The target is a lipocalin family protein from Hymenobacter.

Target sequence: MAKSWKMTAVTEKEGSEPAKDIYTDEPACLRDNVYQFQADGVFMMDEGTTRCDQAHPQTRTGTWAQSNSGTMLTATINLSTQPGVEASMEMRGTIESVSATRLVLVDKEATAGVATETRMTFTAQ

Starting nanobody, numbered sequentially along the chain: QVQLQESGGGLVQAGGSLRLSCAASGTISSGNIMGWYRQAPGKEREFVATIRRSGIKYYADSVKGRFTISRDNAKNTVYLQMNSLKPEDTAVYYCAVEELGDDNKTYWGQGTQVTVSS

Every structure and binding effect here comes from computation, not from measurement.

## Design 1: positions 53 and 54

We begin in the binder's CDR2 with Arg53Gln and Ser54Trp. Arg53 rests against target Ile22, while Ser54 touches target Val10 and hydrogen-bonds through its backbone to Glu26.

This design is predicted to bind more weakly, so the starting sequence remains our parent, the best design so far. No reliable bound arrangement emerges. Tryptophan may be too bulky here, but we cannot separate that from losing the arginine.

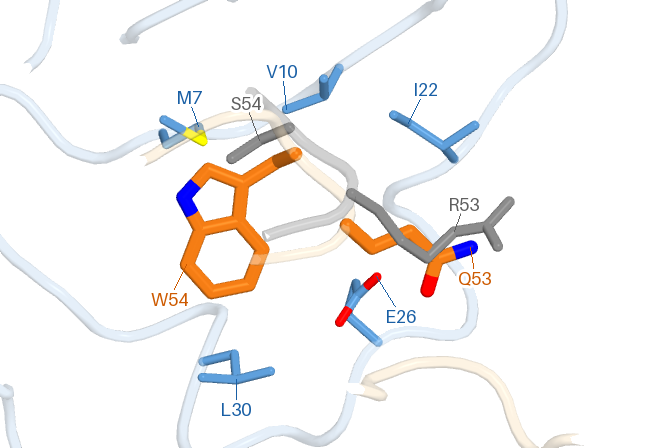
Arg53Gln and Ser54Trp near target Val10, Ile22 and Glu26, with old side chains gray, new ones orange and target residues blue. In every panel, a dashed line is a polar contact in that particular model; the text goes by what most predictions agree on, which may be fewer bonds.

## Design 2: positions 33 and 57

Next come Ile33Leu and Lys57Arg. Ile33, in CDR1, only grazes target Leu30. Lys57, in CDR2, shares a backbone hydrogen bond with target Glu90 and forms a salt bridge with Glu109.

Computed binding goes up, and both mutations enter the parent. Arg57 keeps the backbone bond and bridges to target Asp107 as well as Glu109, despite the target's positive Arg92 nearby. Leu33 makes no lasting contact, and binder Tyr79 leaves target Ala112. Arginine's broad charged head plausibly suits this acidic patch, although neither mutation is tested alone.

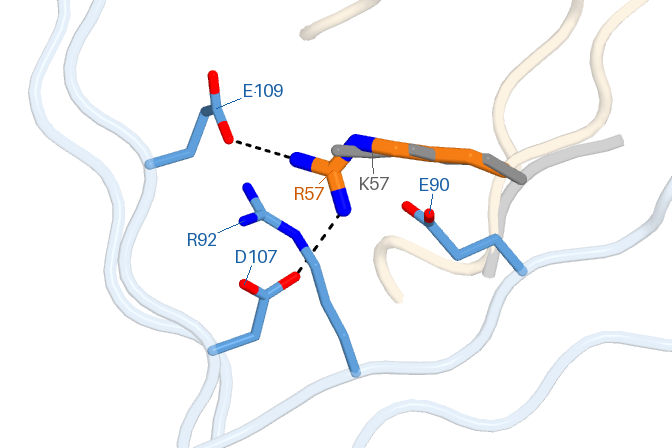
Lys57Arg among target Glu90, Arg92, Asp107 and Glu109.

## Design 3: positions 30 and 31

Ser30Lys and Gly31Asp put charges into CDR1. Ser30 lies against target Asp25 and hydrogen-bonds to its backbone; Gly31 just brushes target Asp25 and Pro27.

Predicted binding is essentially unchanged, and the parent stays. Lys30 still touches Asp25 but lacks the hydrogen bond, while Asp31 settles against Pro27. A small loss and a small gain may cancel.

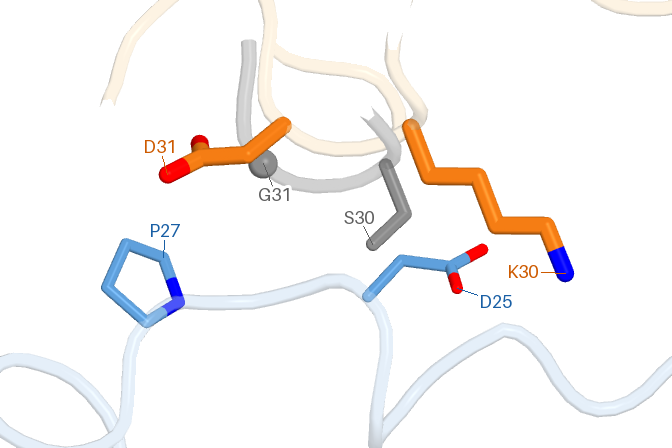
Ser30Lys and Gly31Asp beside target Asp25 and Pro27.

## Design 4: positions 54 and 59

Now consider Ser54Pro with Tyr59Lys. In the parent, Ser54 contacts target Val10, and Tyr59, also in CDR2, pairs its backbone with that of target Ser88.

Computed binding goes down sharply, and we keep neither mutation. The binder cannot be placed with confidence. Proline restricts the backbone and might distort CDR2, though removing the tyrosine could also matter.

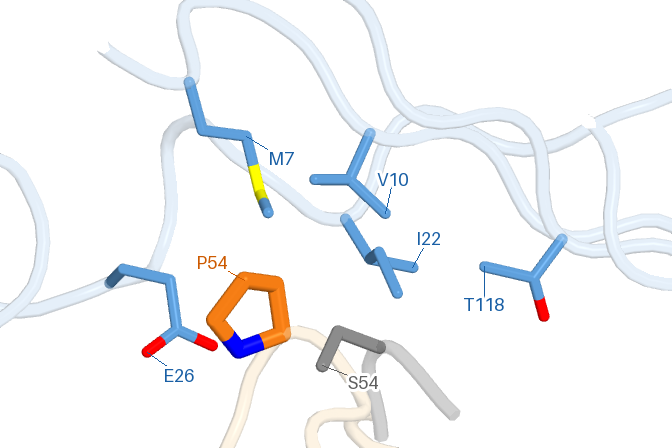
Ser54Pro with target Met7, Val10, Ile22 and Glu26.

## Design 5: positions 52 and 57

Arg52Asn and Arg57Ile both replace CDR2 arginines. Arg52 only skims target Glu26 and Leu30 in this parent, whereas Arg57 has its backbone bond to Glu90 and salt bridges to Asp107 and Glu109.

The pair is predicted to bind far more weakly and is dropped. We have no trustworthy complex to inspect, but stripping positive charge from a loop facing acidic residues is a likely cost.

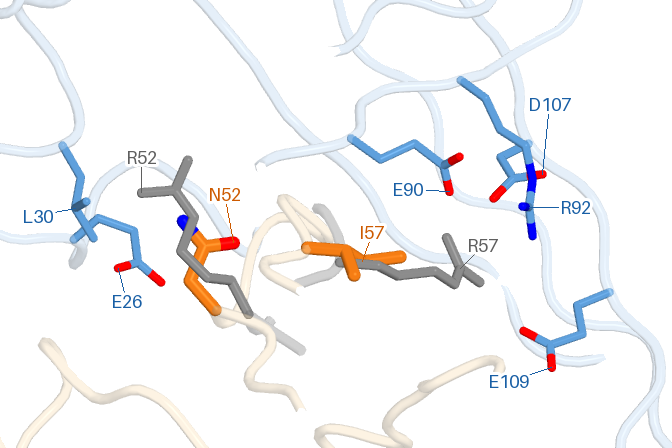
Arg52Asn and Arg57Ile with target Glu26, Leu30, Asp107 and Glu109.

## Design 6: positions 52 and 57

What about Arg52Ile and Arg57Gly? The same contacts are involved: Arg52's light touch on target Glu26 and Leu30, and Arg57's bonds to Glu90, Asp107 and Glu109.

Again computed binding falls a long way, leaving the parent in place and the new geometry uncertain. Different replacements give a similar result, which suggests that at least one of these arginines matters.

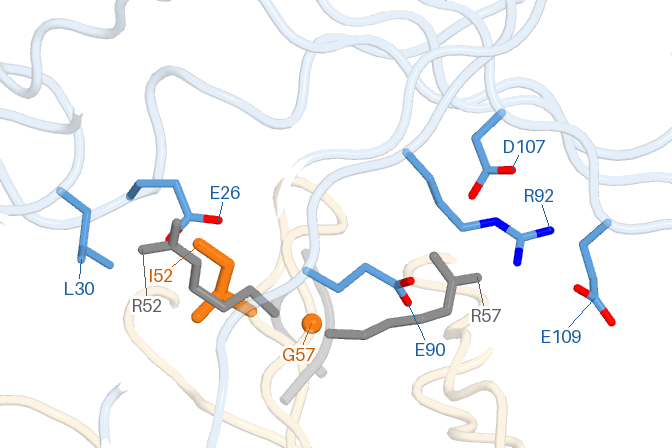
Arg52Ile and Arg57Gly with target Glu26, Leu30, Asp107 and Glu109.

## Design 7: positions 30 and 57

Here Ser30His replaces the serine bonded to target Asp25, and Arg57Lys returns lysine to the position bridging target Asp107 and Glu109.

The prediction is weaker binding, so the parent stands. Lys57 retains the Glu90 backbone bond and the Glu109 bridge but misses Asp107, and His30 hardly reaches Asp25. Together with Design 2, this points toward arginine over lysine, although the histidine may share the blame.

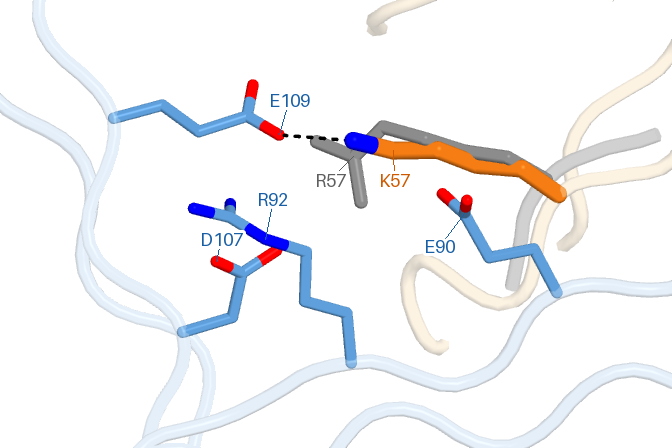
Arg57Lys among target Glu90, Arg92, Asp107 and Glu109.

## Design 8: positions 54 and 56

Ser54Gly and Ile56Arg alter binder residues that lean on the target's strands, at Val10 and Met89 respectively.

Computed binding drops steeply, and both mutations are set aside. With no dependable placement, we can only reason from chemistry: arginine brings charge to a greasy methionine surface, and glycine may loosen the loop.

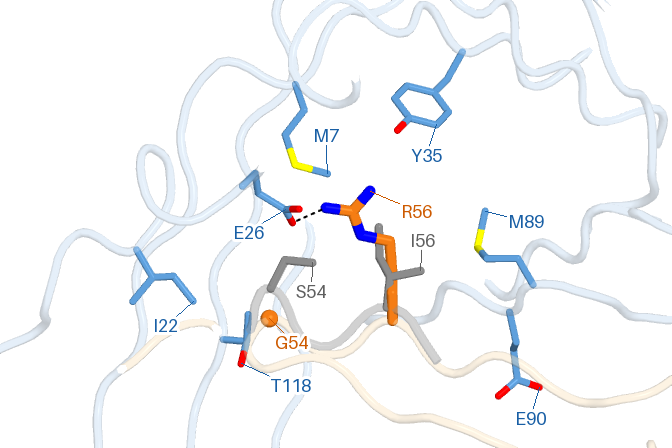
Ser54Gly and Ile56Arg with target Met7, Ile22, Glu26 and Met89.

## Design 9: positions 54 and 57

Take Ser54Tyr with Arg57Asn. The serine sits against target Val10, and the arginine pairs with target Asp107 and Glu109.

This design is predicted to bind much more weakly than the parent, which we retain. Its contacts are unresolved. Asparagine cannot form those salt bridges, and tyrosine, like tryptophan earlier, may crowd position 54.

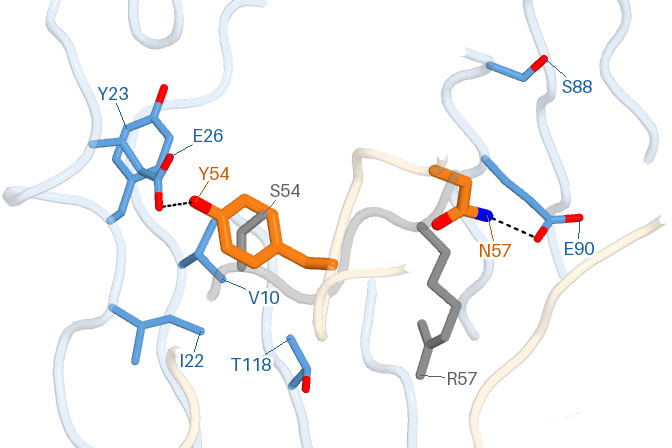
Ser54Tyr and Arg57Asn with target Val10, Ile22, Glu26 and Glu90.

## Design 10: positions 31 and 57

Gly31His adds a ring where the binder lightly meets target Asp25 and Pro27. Arg57Tyr adds another where it bridges to Asp107 and Glu109.

We see a large fall in computed binding, so nothing carries forward. No convincing complex appears. Losing the charge at 57 would fit the earlier designs, while the histidine's effect remains unknown.

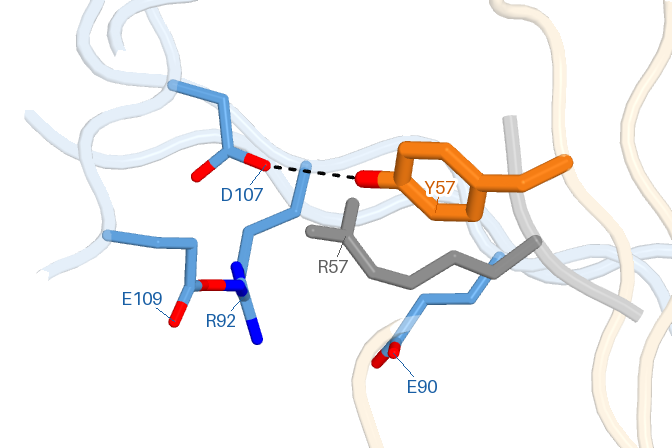
Arg57Tyr among target Glu90, Arg92, Asp107 and Glu109.

## Design 11: positions 56 and 57

Now Ile56Tyr accompanies Arg57Tyr. Ile56 contacts target Met89, next to Arg57's backbone bond with Glu90 and its bridges to the acidic patch.

Much weaker binding is predicted, and the parent is unchanged. The binding geometry is again unclear. Notice that every design with an uncharged residue at 57 has fared badly, though always alongside another mutation.

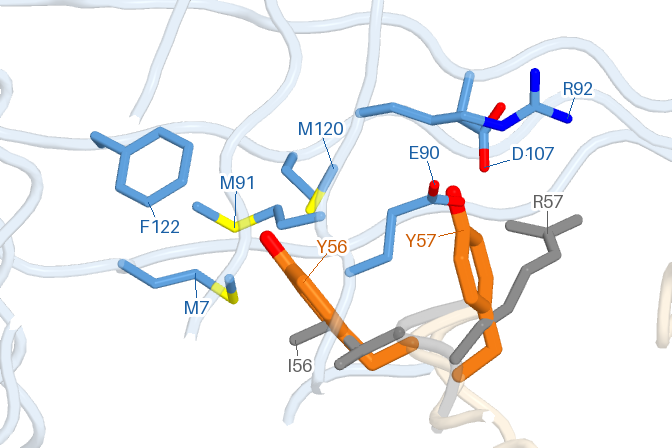
Ile56Tyr and Arg57Tyr, laid onto the parent's pose, with target Glu90, Met91, Arg92 and Asp107.

## Design 12: positions 54 and 55

Ser54Val and Gly55Leu make CDR2 more hydrophobic. Ser54 touches target Val10, and Gly55 has only a glancing contact with target Asp107.

Computed binding stays about level, so we keep the parent. Val54 meets target Val10 and Glu26, and Leu55 reaches Thr118. The pair seems tolerated, but the added contacts do not explain why there is no gain.

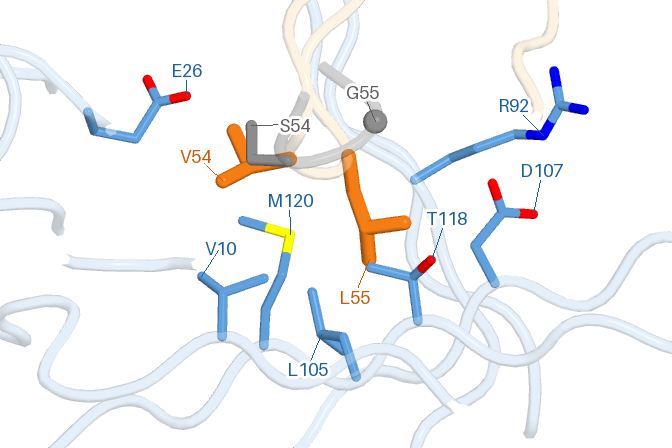
Ser54Val and Gly55Leu with target Val10, Glu26, Asp107 and Thr118.

## Design 13: positions 30 and 56

The mutations here are Ser30Asn, at the hydrogen bond to target Asp25's backbone, and Ile56Val, at the contact with target Met89.

There is little change in predicted binding, and neither is adopted. Asn30 touches and hydrogen-bonds to Asp25, while Val56 lies against target Met89 and Met91. Each probably does much the same job as its predecessor.

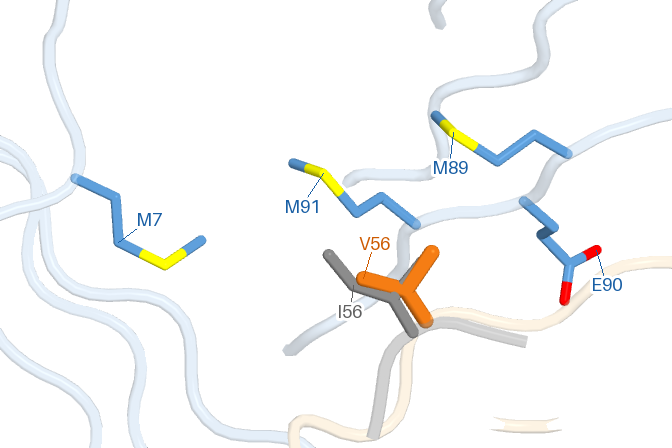
Ile56Val beside target Met7, Met89, Glu90 and Met91.

## Design 14: positions 31 and 54

We turn to Gly31Asn and Ser54Ile. Recall that Gly31 scarcely meets target Asp25 and Pro27, and Ser54 rests on target Val10.

This design is predicted to bind far more tightly and becomes the parent. Ile54 nestles among target Met7, Val10, Ile22 and Glu26, and Asn31 lies against Pro27. Elsewhere, binder Tyr59 gains contact with target Glu90, and binder Asn73 adds a backbone hydrogen bond to target Glu12. Isoleucine likely fills a mostly hydrophobic patch better than serine or valine, but Asn31 may contribute too.

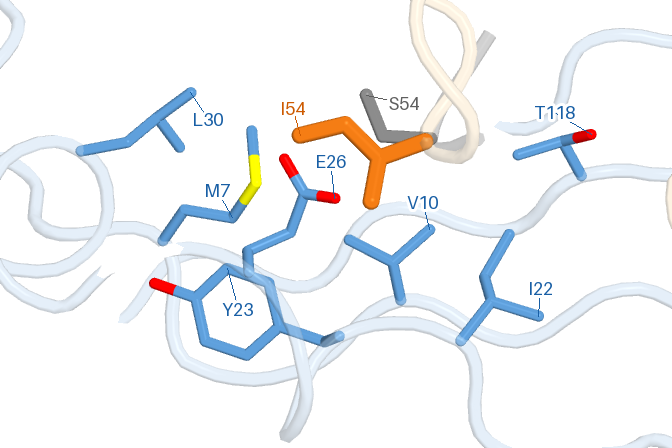
Ser54Ile among target Met7, Val10, Ile22 and Glu26.

## Design 15: positions 54 and 59

Ile54Val comes with Tyr59Lys. Ile54 contacts target Met7, Val10, Ile22 and Glu26; Tyr59 lies against target Glu90 and pairs backbones with Ser88.

Computed binding goes down, so the parent holds. Val54 keeps Val10 and Glu26 but loses Met7 and Ile22. Lys59 retains the backbone bond and forms a salt bridge with Glu90. In the binder's framework, Ala74 gains a backbone hydrogen bond to target Glu12, Lys64 stops resting on target Ser88, and Asp61 nears the target's like-charged Glu86. Lost hydrophobic contact at 54 is a plausible cause, though it is not isolated.

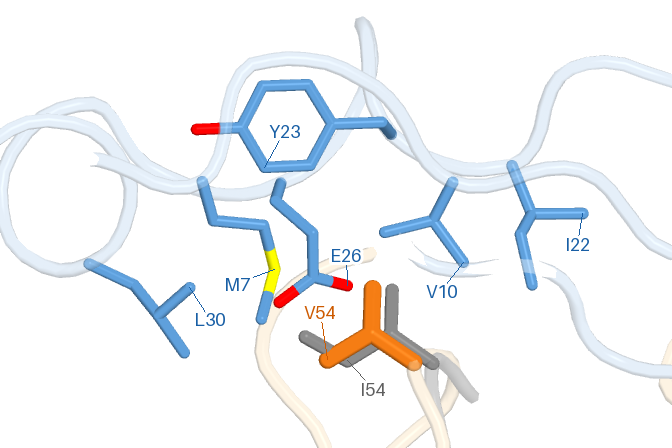
Ile54Val among target Met7, Val10, Ile22 and Glu26.

## Design 16: positions 31 and 53

Asn31Leu and Arg53Phe swap polar side chains for hydrophobic ones. Asn31 contacts target Pro27, while Arg53 only brushes target Ile22, Asp25 and Glu26.

Predicted binding weakens greatly, and both are discarded. Leu31 now lies against Asp25 and Glu26, Phe53 rests on Ile22, and binder Asn73 loses its backbone bond to target Glu12. This acidic target loop may prefer polar or positive neighbors, even where direct contact is slight.

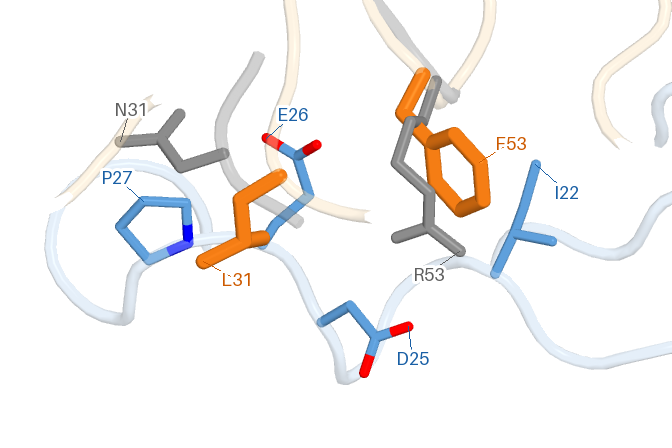
Asn31Leu and Arg53Phe beside target Ile22, Asp25, Glu26 and Pro27.

## What this target wants

The best overall is Design 14, carrying Gly31Asn, Ile33Leu, Ser54Ile and Lys57Arg. It is predicted to bind far more tightly than the start, with moderate confidence in the modelled interface.

Final sequence: QVQLQESGGGLVQAGGSLRLSCAASGTISSNNLMGWYRQAPGKEREFVATIRRIGIRYYADSVKGRFTISRDNAKNTVYLQMNSLKPEDTAVYYCAVEELGDDNKTYWGQGTQVTVSS

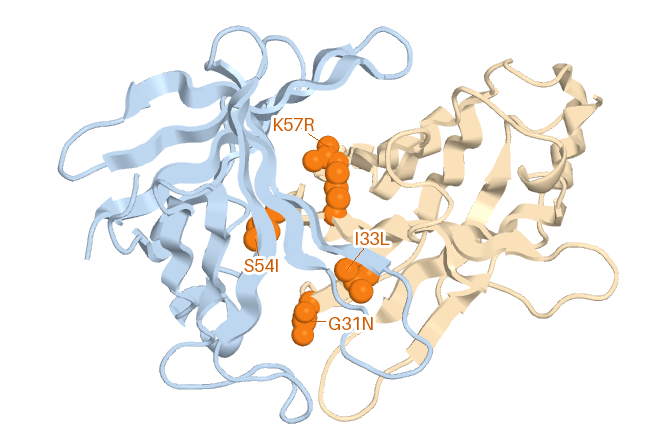
The whole final complex, with the target pale blue, the binder pale orange and side chains that differ from the start as orange spheres.

The predictions favor an interface built around CDR2 and the adjoining framework. Binder Arg57, Tyr59 and Asp61 pair backbones with target Glu90, Ser88 and Glu86, while binder Ile56 and Tyr58 cover target Met89. Binder Arg52 and Lys75 add salt bridges to target Glu26 and Glu14.

Because mutations come in pairs, our side-chain preferences are inferences. The predictions favor isoleucine at 54, reaching target Met7 and Ile22, and arginine at 57, which still bridges to target Asp107 in the final complex. They also favor a branched hydrophobic residue at 56 and polar residues at 30 and 31, facing the acidic loop. They argue against designs that remove positive charge at 52, 53 or especially 57, put arginine or tyrosine at 56, or place glycine, proline or a large aromatic ring at 54.